# Substitutions in a minibinder against a DUF4440 protein

The target was a bacterial DUF4440 domain-containing protein.

Target sequence: MENLSLLATLSELECELHQPECRKDRERLAQLLAPDFKEFGRSGASYTRDHELMSLPSDPEPPQIHAQDFVVKPLSDSIALLTYRSAYVNSSGELFRHTNRSSIWRLESSGWRMVFHQGTPTDPFDQSAV

Starting binder sequence: MLSEERKRRIRAELMKFLARARDGDADAAELKAYYDRLGAEGLAENPAMRAFVARFDARNGNLSPEELYDALEDIIYYYYQ

This is the structural model for those sequences.
């Protein structure tokens, strides 16, 4: 699998998880998150798939998420590391909560599913002009 | 152990704090006041809420908006376990 094709596939799935439409859709979240999914949040707290399935749909006004600088590293034919930088966009269009992000995606019979996610606070970065 | 009705009520109020914190419209003192109104028993068993209160006291209430947002995420997680 070429890295550019894999990058496009996984970055699109990652960005789908950022969208309000996906976050309100518990069934779609369950398709994209593996049963053994685990996340370390910005504070170091850990979360499970069940937490995400219950909490994300409950947010009446989820934030707009900006993401840039996606890099994919295939670890095997069925495992990939995806890294990127993200921030939330407030109502004034300003970025806050700048974060270095890493995700591990696993290819299963039903498609790619996220097994692990971690966010680490970082300093503000320039928004990409892509 | 909290009833499901009380958990739902607490979650709903905390989600309002979270939404306001996204735009900097909430501060740590307001969350601390909410904690005080919930009372010491039962509701103080949330470990993330206790951590928030300890940090609030140690910092004399000086938490950044991002620290408040991150604390709220952890507090809310407890009520979905």

All structures and binding outcomes described here were predicted by computation, not measured.

## 1. R22M+D70Q+D74Q

In the starting binder, R22 on helix 1 formed a salt bridge with target D59 and contacted E61, P63 and F96. On helix 4, D70 paired with target R42 and R97, while D74 hydrogen-bonded to target S43 and Y47. With all three replaced, the predicted outcome for binding was a steep decline. No reliable complex emerged, plausibly because complementary charges had been removed from both helices.

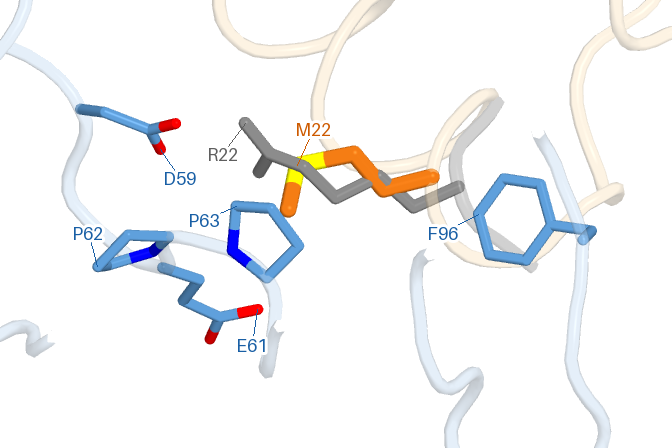
R22M overlaid on the earlier design's pose, with the old side chain gray, the new one orange, and target D59, E61, P62, P63 and F96 blue. Dashes in these pictures mark polar contacts in a single prediction; the text goes by what most predictions agree on, which may be fewer bonds.

## 2. D70E

This substitution lengthened the binder's acid between target R42 and R97 by one methylene group. The prediction made D70E a heavy loser for binding. The mutant could not be placed with confidence despite keeping its charge, suggesting that the carboxylate's exact position mattered.

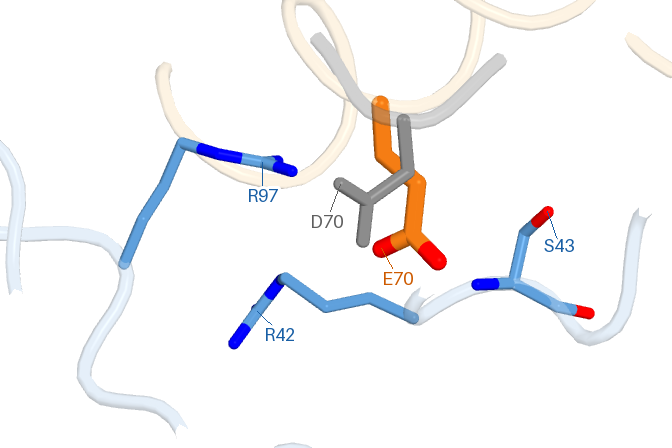
D70E beside target R42, S43 and R97.

## 3. M15Y+D23R

On helix 1, M15 lay against target D59, and D23 hydrogen-bonded to the backbone of target S91. M15Y+D23R was expected to improve binding, and it became the parent sequence.

Y15 hydrogen-bonded to the target's S55 backbone and covered S58, D59 and P60. R23 formed a salt bridge with target E61 and a backbone hydrogen bond to S91, while binder A19 also met E61. Either the broader ring or the complementary charge could have supplied the gain.

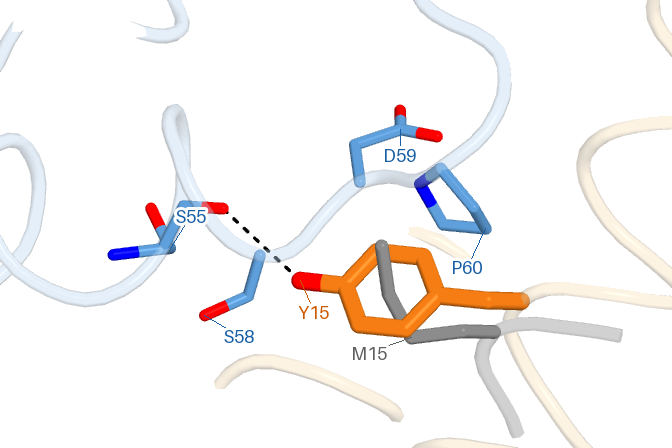
M15Y with target S55, S58, D59 and P60.

## 4. Y15R

Arginine replaced the binder tyrosine that contacted target S55, S58, D59 and P60. The computed outcome was a decline in binding. R15 gained a salt bridge with D59 but lost P60, so the ring's packing may have been worth more than another ion pair.

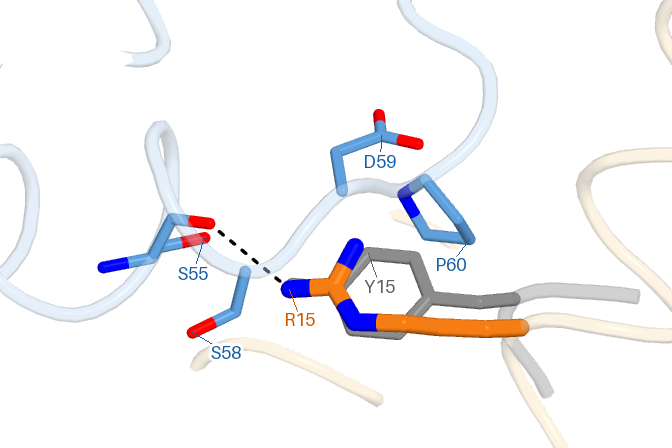
Y15R near target S55, S58, D59 and P60.

## 5. Y34L+E66D+Y80R

Binder Y34, on helix 2, had no lasting target contact. On helix 4, E66 touched target R97, and Y80 rested on target H51, M54 and S55 while hydrogen-bonding to S58. The triple mutant was a predicted loser by a wide margin. No dependable binding mode was found; losing the ring at position 80 was a possible, unisolated cause.

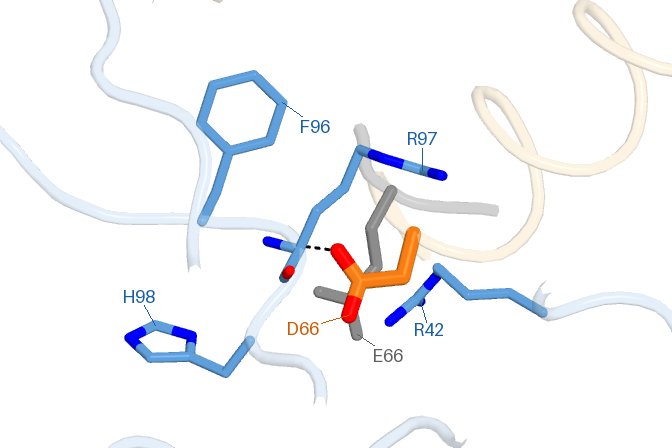
E66D with target R42, F96, R97 and H98.

## 6. Y69Q

Y69, on binder helix 4, nestled against target Y88, F96 and R97. Y69Q was expected to weaken binding greatly. Glutamine retained only R97, and binder R22 lost contact with target P62. The target's aromatic patch probably needed a ring against it.

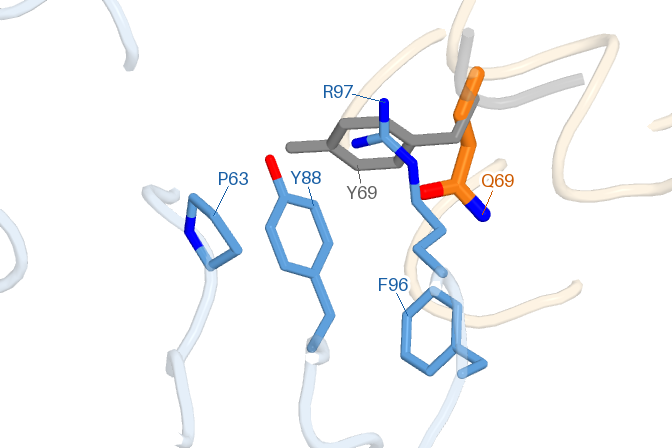
Y69Q among target P63, Y88, F96 and R97.

## 7. A21Y+R23H+D70Y

Binder A21 grazed target F96, R23 engaged target E61 and S91, and D70 bridged target R42 and R97. Changing all three brought a sharp decline in predicted binding. The mutant's placement was uncertain, but losing the acid at position 70 was a likely contributor, given the result of D70E.

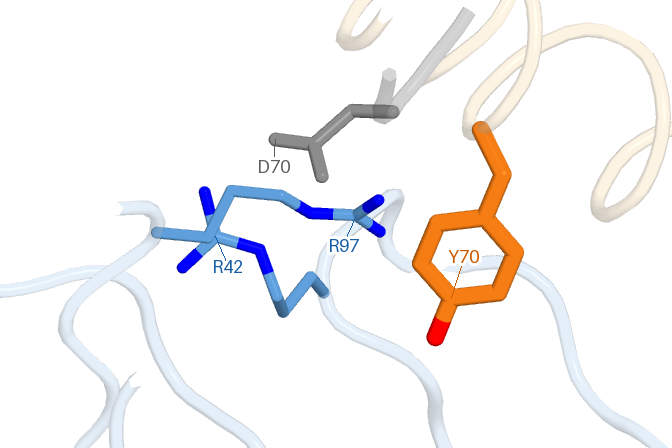
D70Y beside target R42 and R97.

## 8. R23H

Here histidine alone replaced the binder arginine that paired with target E61. The prediction rated R23H about neutral for binding, and the parent sequence kept R23. H23 hydrogen-bonded to E61 and touched S91, while binder R22 gained contact with target F96. A hydrogen bond could apparently stand in for the salt bridge.

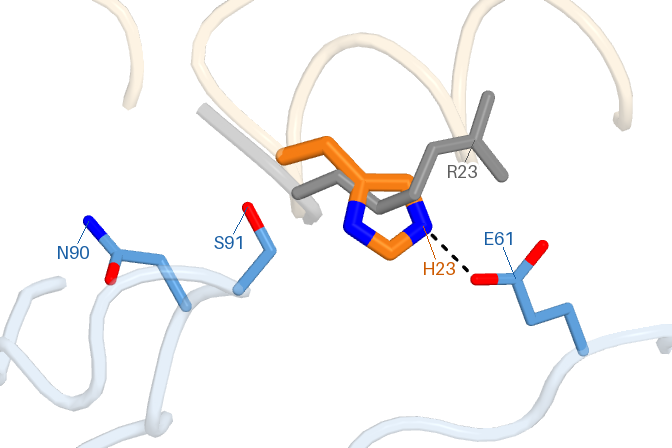
R23H with target E61, N90 and S91.

## 9. R22K+E73S

Binder R22 paired with target D59 and lay along the E61–P63 loop; binder E73 paired with target R97. R22K+E73S was expected to weaken binding. K22 still hydrogen-bonded to the loop backbone, and S73 just brushed target Y47. Both salt bridges were gone, and either loss might explain the decline.

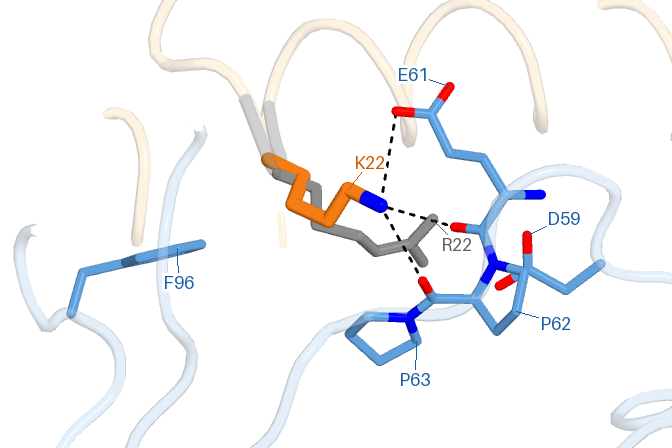
R22K near target D59, E61, P62, P63 and F96.

## 10. R23Y+Y80T

These substitutions replaced the binder's partner for target E61 and its ring on the target's H51–S58 helix. The modelled result was a large drop in binding. No convincing complex formed, perhaps because threonine was too small to cover that helix, tyrosine suited E61 poorly, or both.

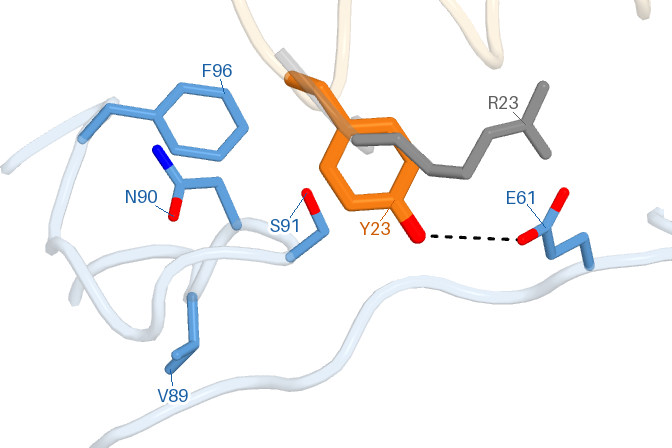
R23Y with target E61, V89, N90, S91 and F96.

## 11. A19E

The small binder residue A19 sat against target E61. A19E came out a loser for predicted binding. It put two negative charges close together, and repulsion probably disturbed its neighbours: R23 lost its salt bridge to target E61, and Y15 lost its contacts with target S55 and S58.

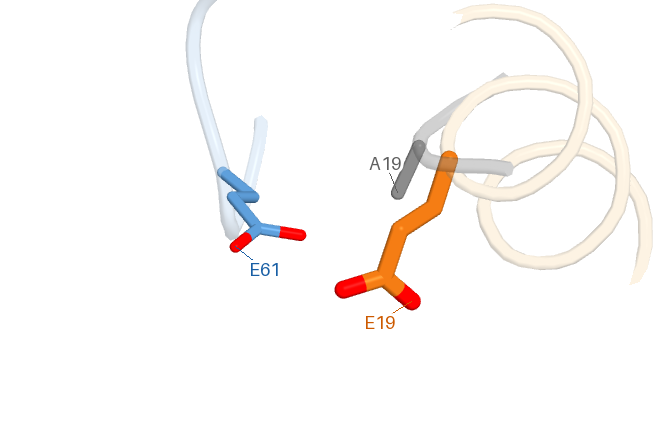
A19E beside target E61.

## 12. Y77F

Binder Y77, on helix 4, leaned on target Y47 and H51. Y77F was expected to improve binding and was carried into the parent sequence. F77 kept both partners, suggesting that the hydroxyl was dispensable, while binder Y80 lost its hydrogen bond to target S58. These contacts did not explain the gain.

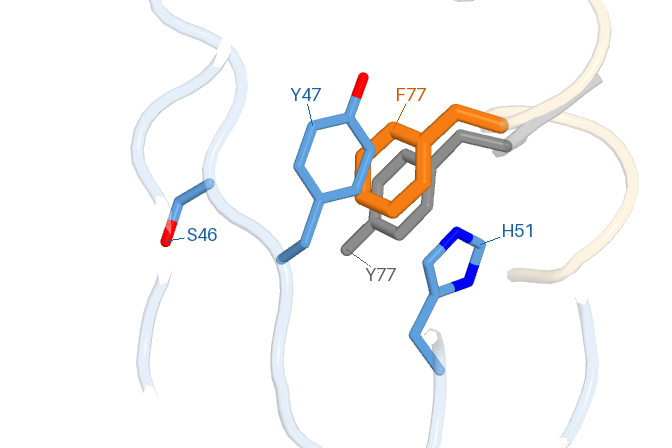
Y77F with target S46, Y47 and H51.

## 13. R23S

Serine replaced binder R23, which engaged target E61 and S91. The predicted outcome was a decline in binding. Only the backbone hydrogen bond to S91 survived, presumably because serine was too short to reach E61.

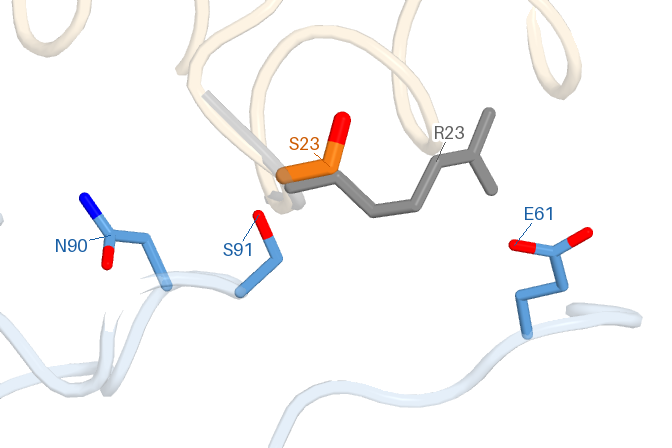
R23S near target E61, N90 and S91.

## 14. Y15A+Y80L

Binder Y15 covered target S58, D59 and P60, and binder Y80 covered target H51, M54 and S55. In the prediction, Y15A+Y80L lost badly for binding. No trustworthy arrangement was obtained, consistent with a need for broad aromatic surfaces at one or both positions.

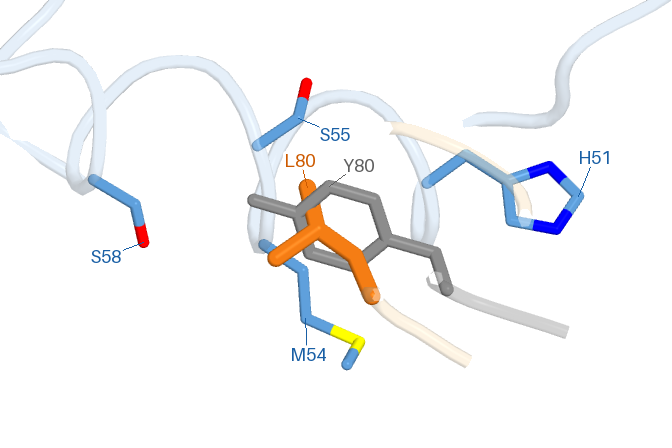
Y80L with target H51, M54, S55 and S58.

## 15. R23E+D70Y

Binder R23 complemented the charge of target E61, as D70 did for target R42 and R97. R23E+D70Y was expected to weaken binding severely. The mutant's position remained unresolved, but placing an acid near E61 and removing one from the arginine pair could both have hurt.

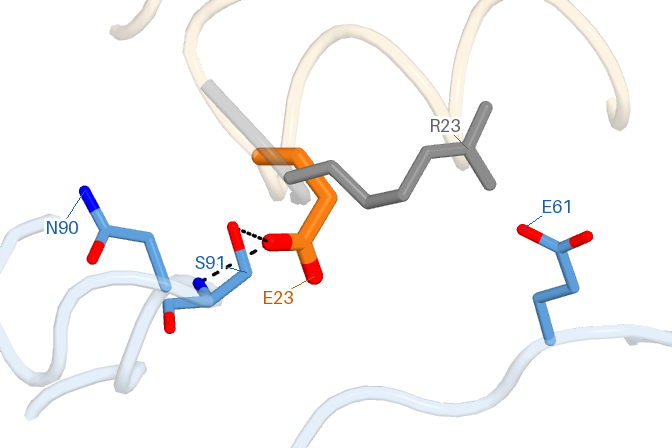
R23E beside target E61, N90 and S91.

## 16. R23F

Phenylalanine replaced the binder arginine next to target E61 and S91. The outcome was a large fall in computed binding. F23 stayed against S91 but lost E61, and binder Y69 lost target F96. A bulky nonpolar ring seemed to suit this polar site even less than serine did.

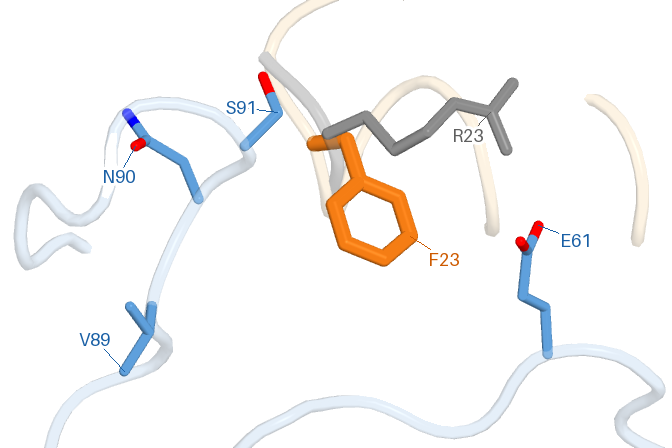
R23F with target E61, V89, N90 and S91.

## 17. E66D+F77A+Y80W

Along binder helix 4, E66 contacted target R42 and R97, F77 met target Y47 and H51, and Y80 lay on target H51, M54 and S55. E66D+F77A+Y80W was a predicted winner for binding and became the parent sequence.

D66 kept the R42 salt bridge and hydrogen-bonded to the R97 backbone. A77 touched only Y47, while W80 extended its packing to S58, which binder Y15 relinquished. The larger indole may have covered the target helix better, with alanine making room, but no substitution could be credited alone.

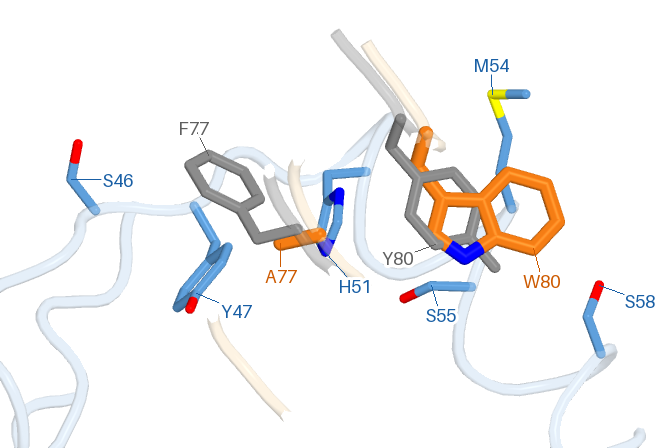
Y80W and F77A with target S46, Y47, H51, M54, S55 and S58.

## 18. Y15I+W80M

Binder Y15 rested on target D59 and P60, and W80 spanned target H51, M54, S55 and S58. Y15I+W80M was expected to weaken binding drastically. No credible complex was predicted, suggesting that hydrophobicity alone could not replace the flat rings at one or both sites.

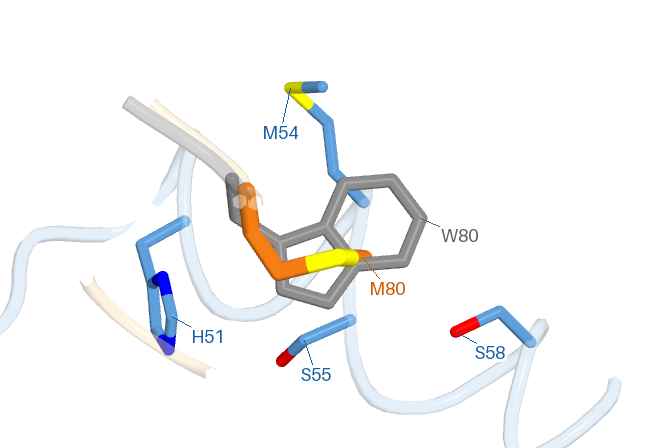
W80M near target H51, M54, S55 and S58.

## What the target wants from a binder

The best design was mutant 17, which carried M15Y+D23R+E66D+Y77A+Y80W relative to the start. It was predicted to bind far better than the starting sequence, with a confidently modelled interface.

Final binder sequence: MLSEERKRRIRAELYKFLARARRGDADAAELKAYYDRLGAEGLAENPAMRAFVARFDARNGNLSPDELYDALEDIIAYYWQ

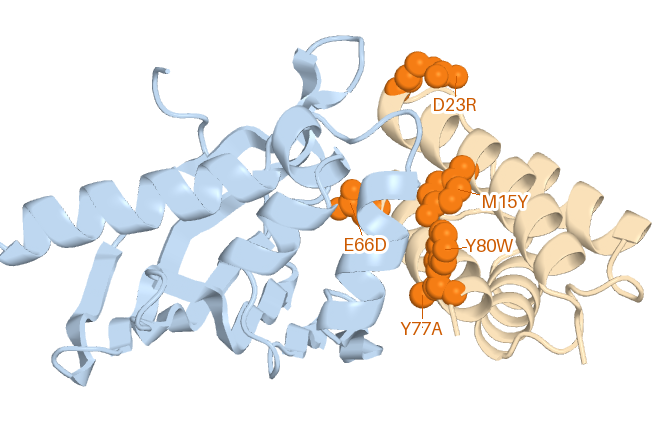
The whole final complex, with the target pale blue, the binder pale orange, and side chains that differ from the start as orange spheres.

On binder helix 1, the predictions favored tyrosine at 15 against target D59 and P60, a small alanine at 19, and arginines at 22 and 23 to pair with target D59 and E61. Histidine served about equally well at 23.

On helix 4, they favored acids at 66, 70 and 73 facing the target's R42 and R97 pair, specifically aspartate at 70. Binder D74, never varied alone, supplied hydrogen bonds to target S43 and Y47. Aromatic packing came from Y69 against target Y88 and F96, and from W80, accompanied by A77, against the target's H51–S58 helix.

The predictions argued against an acid beside target E61, serine or phenylalanine at binder position 23, a longer acid at 70, and designs that gave up the rings at 15, 69 or 80.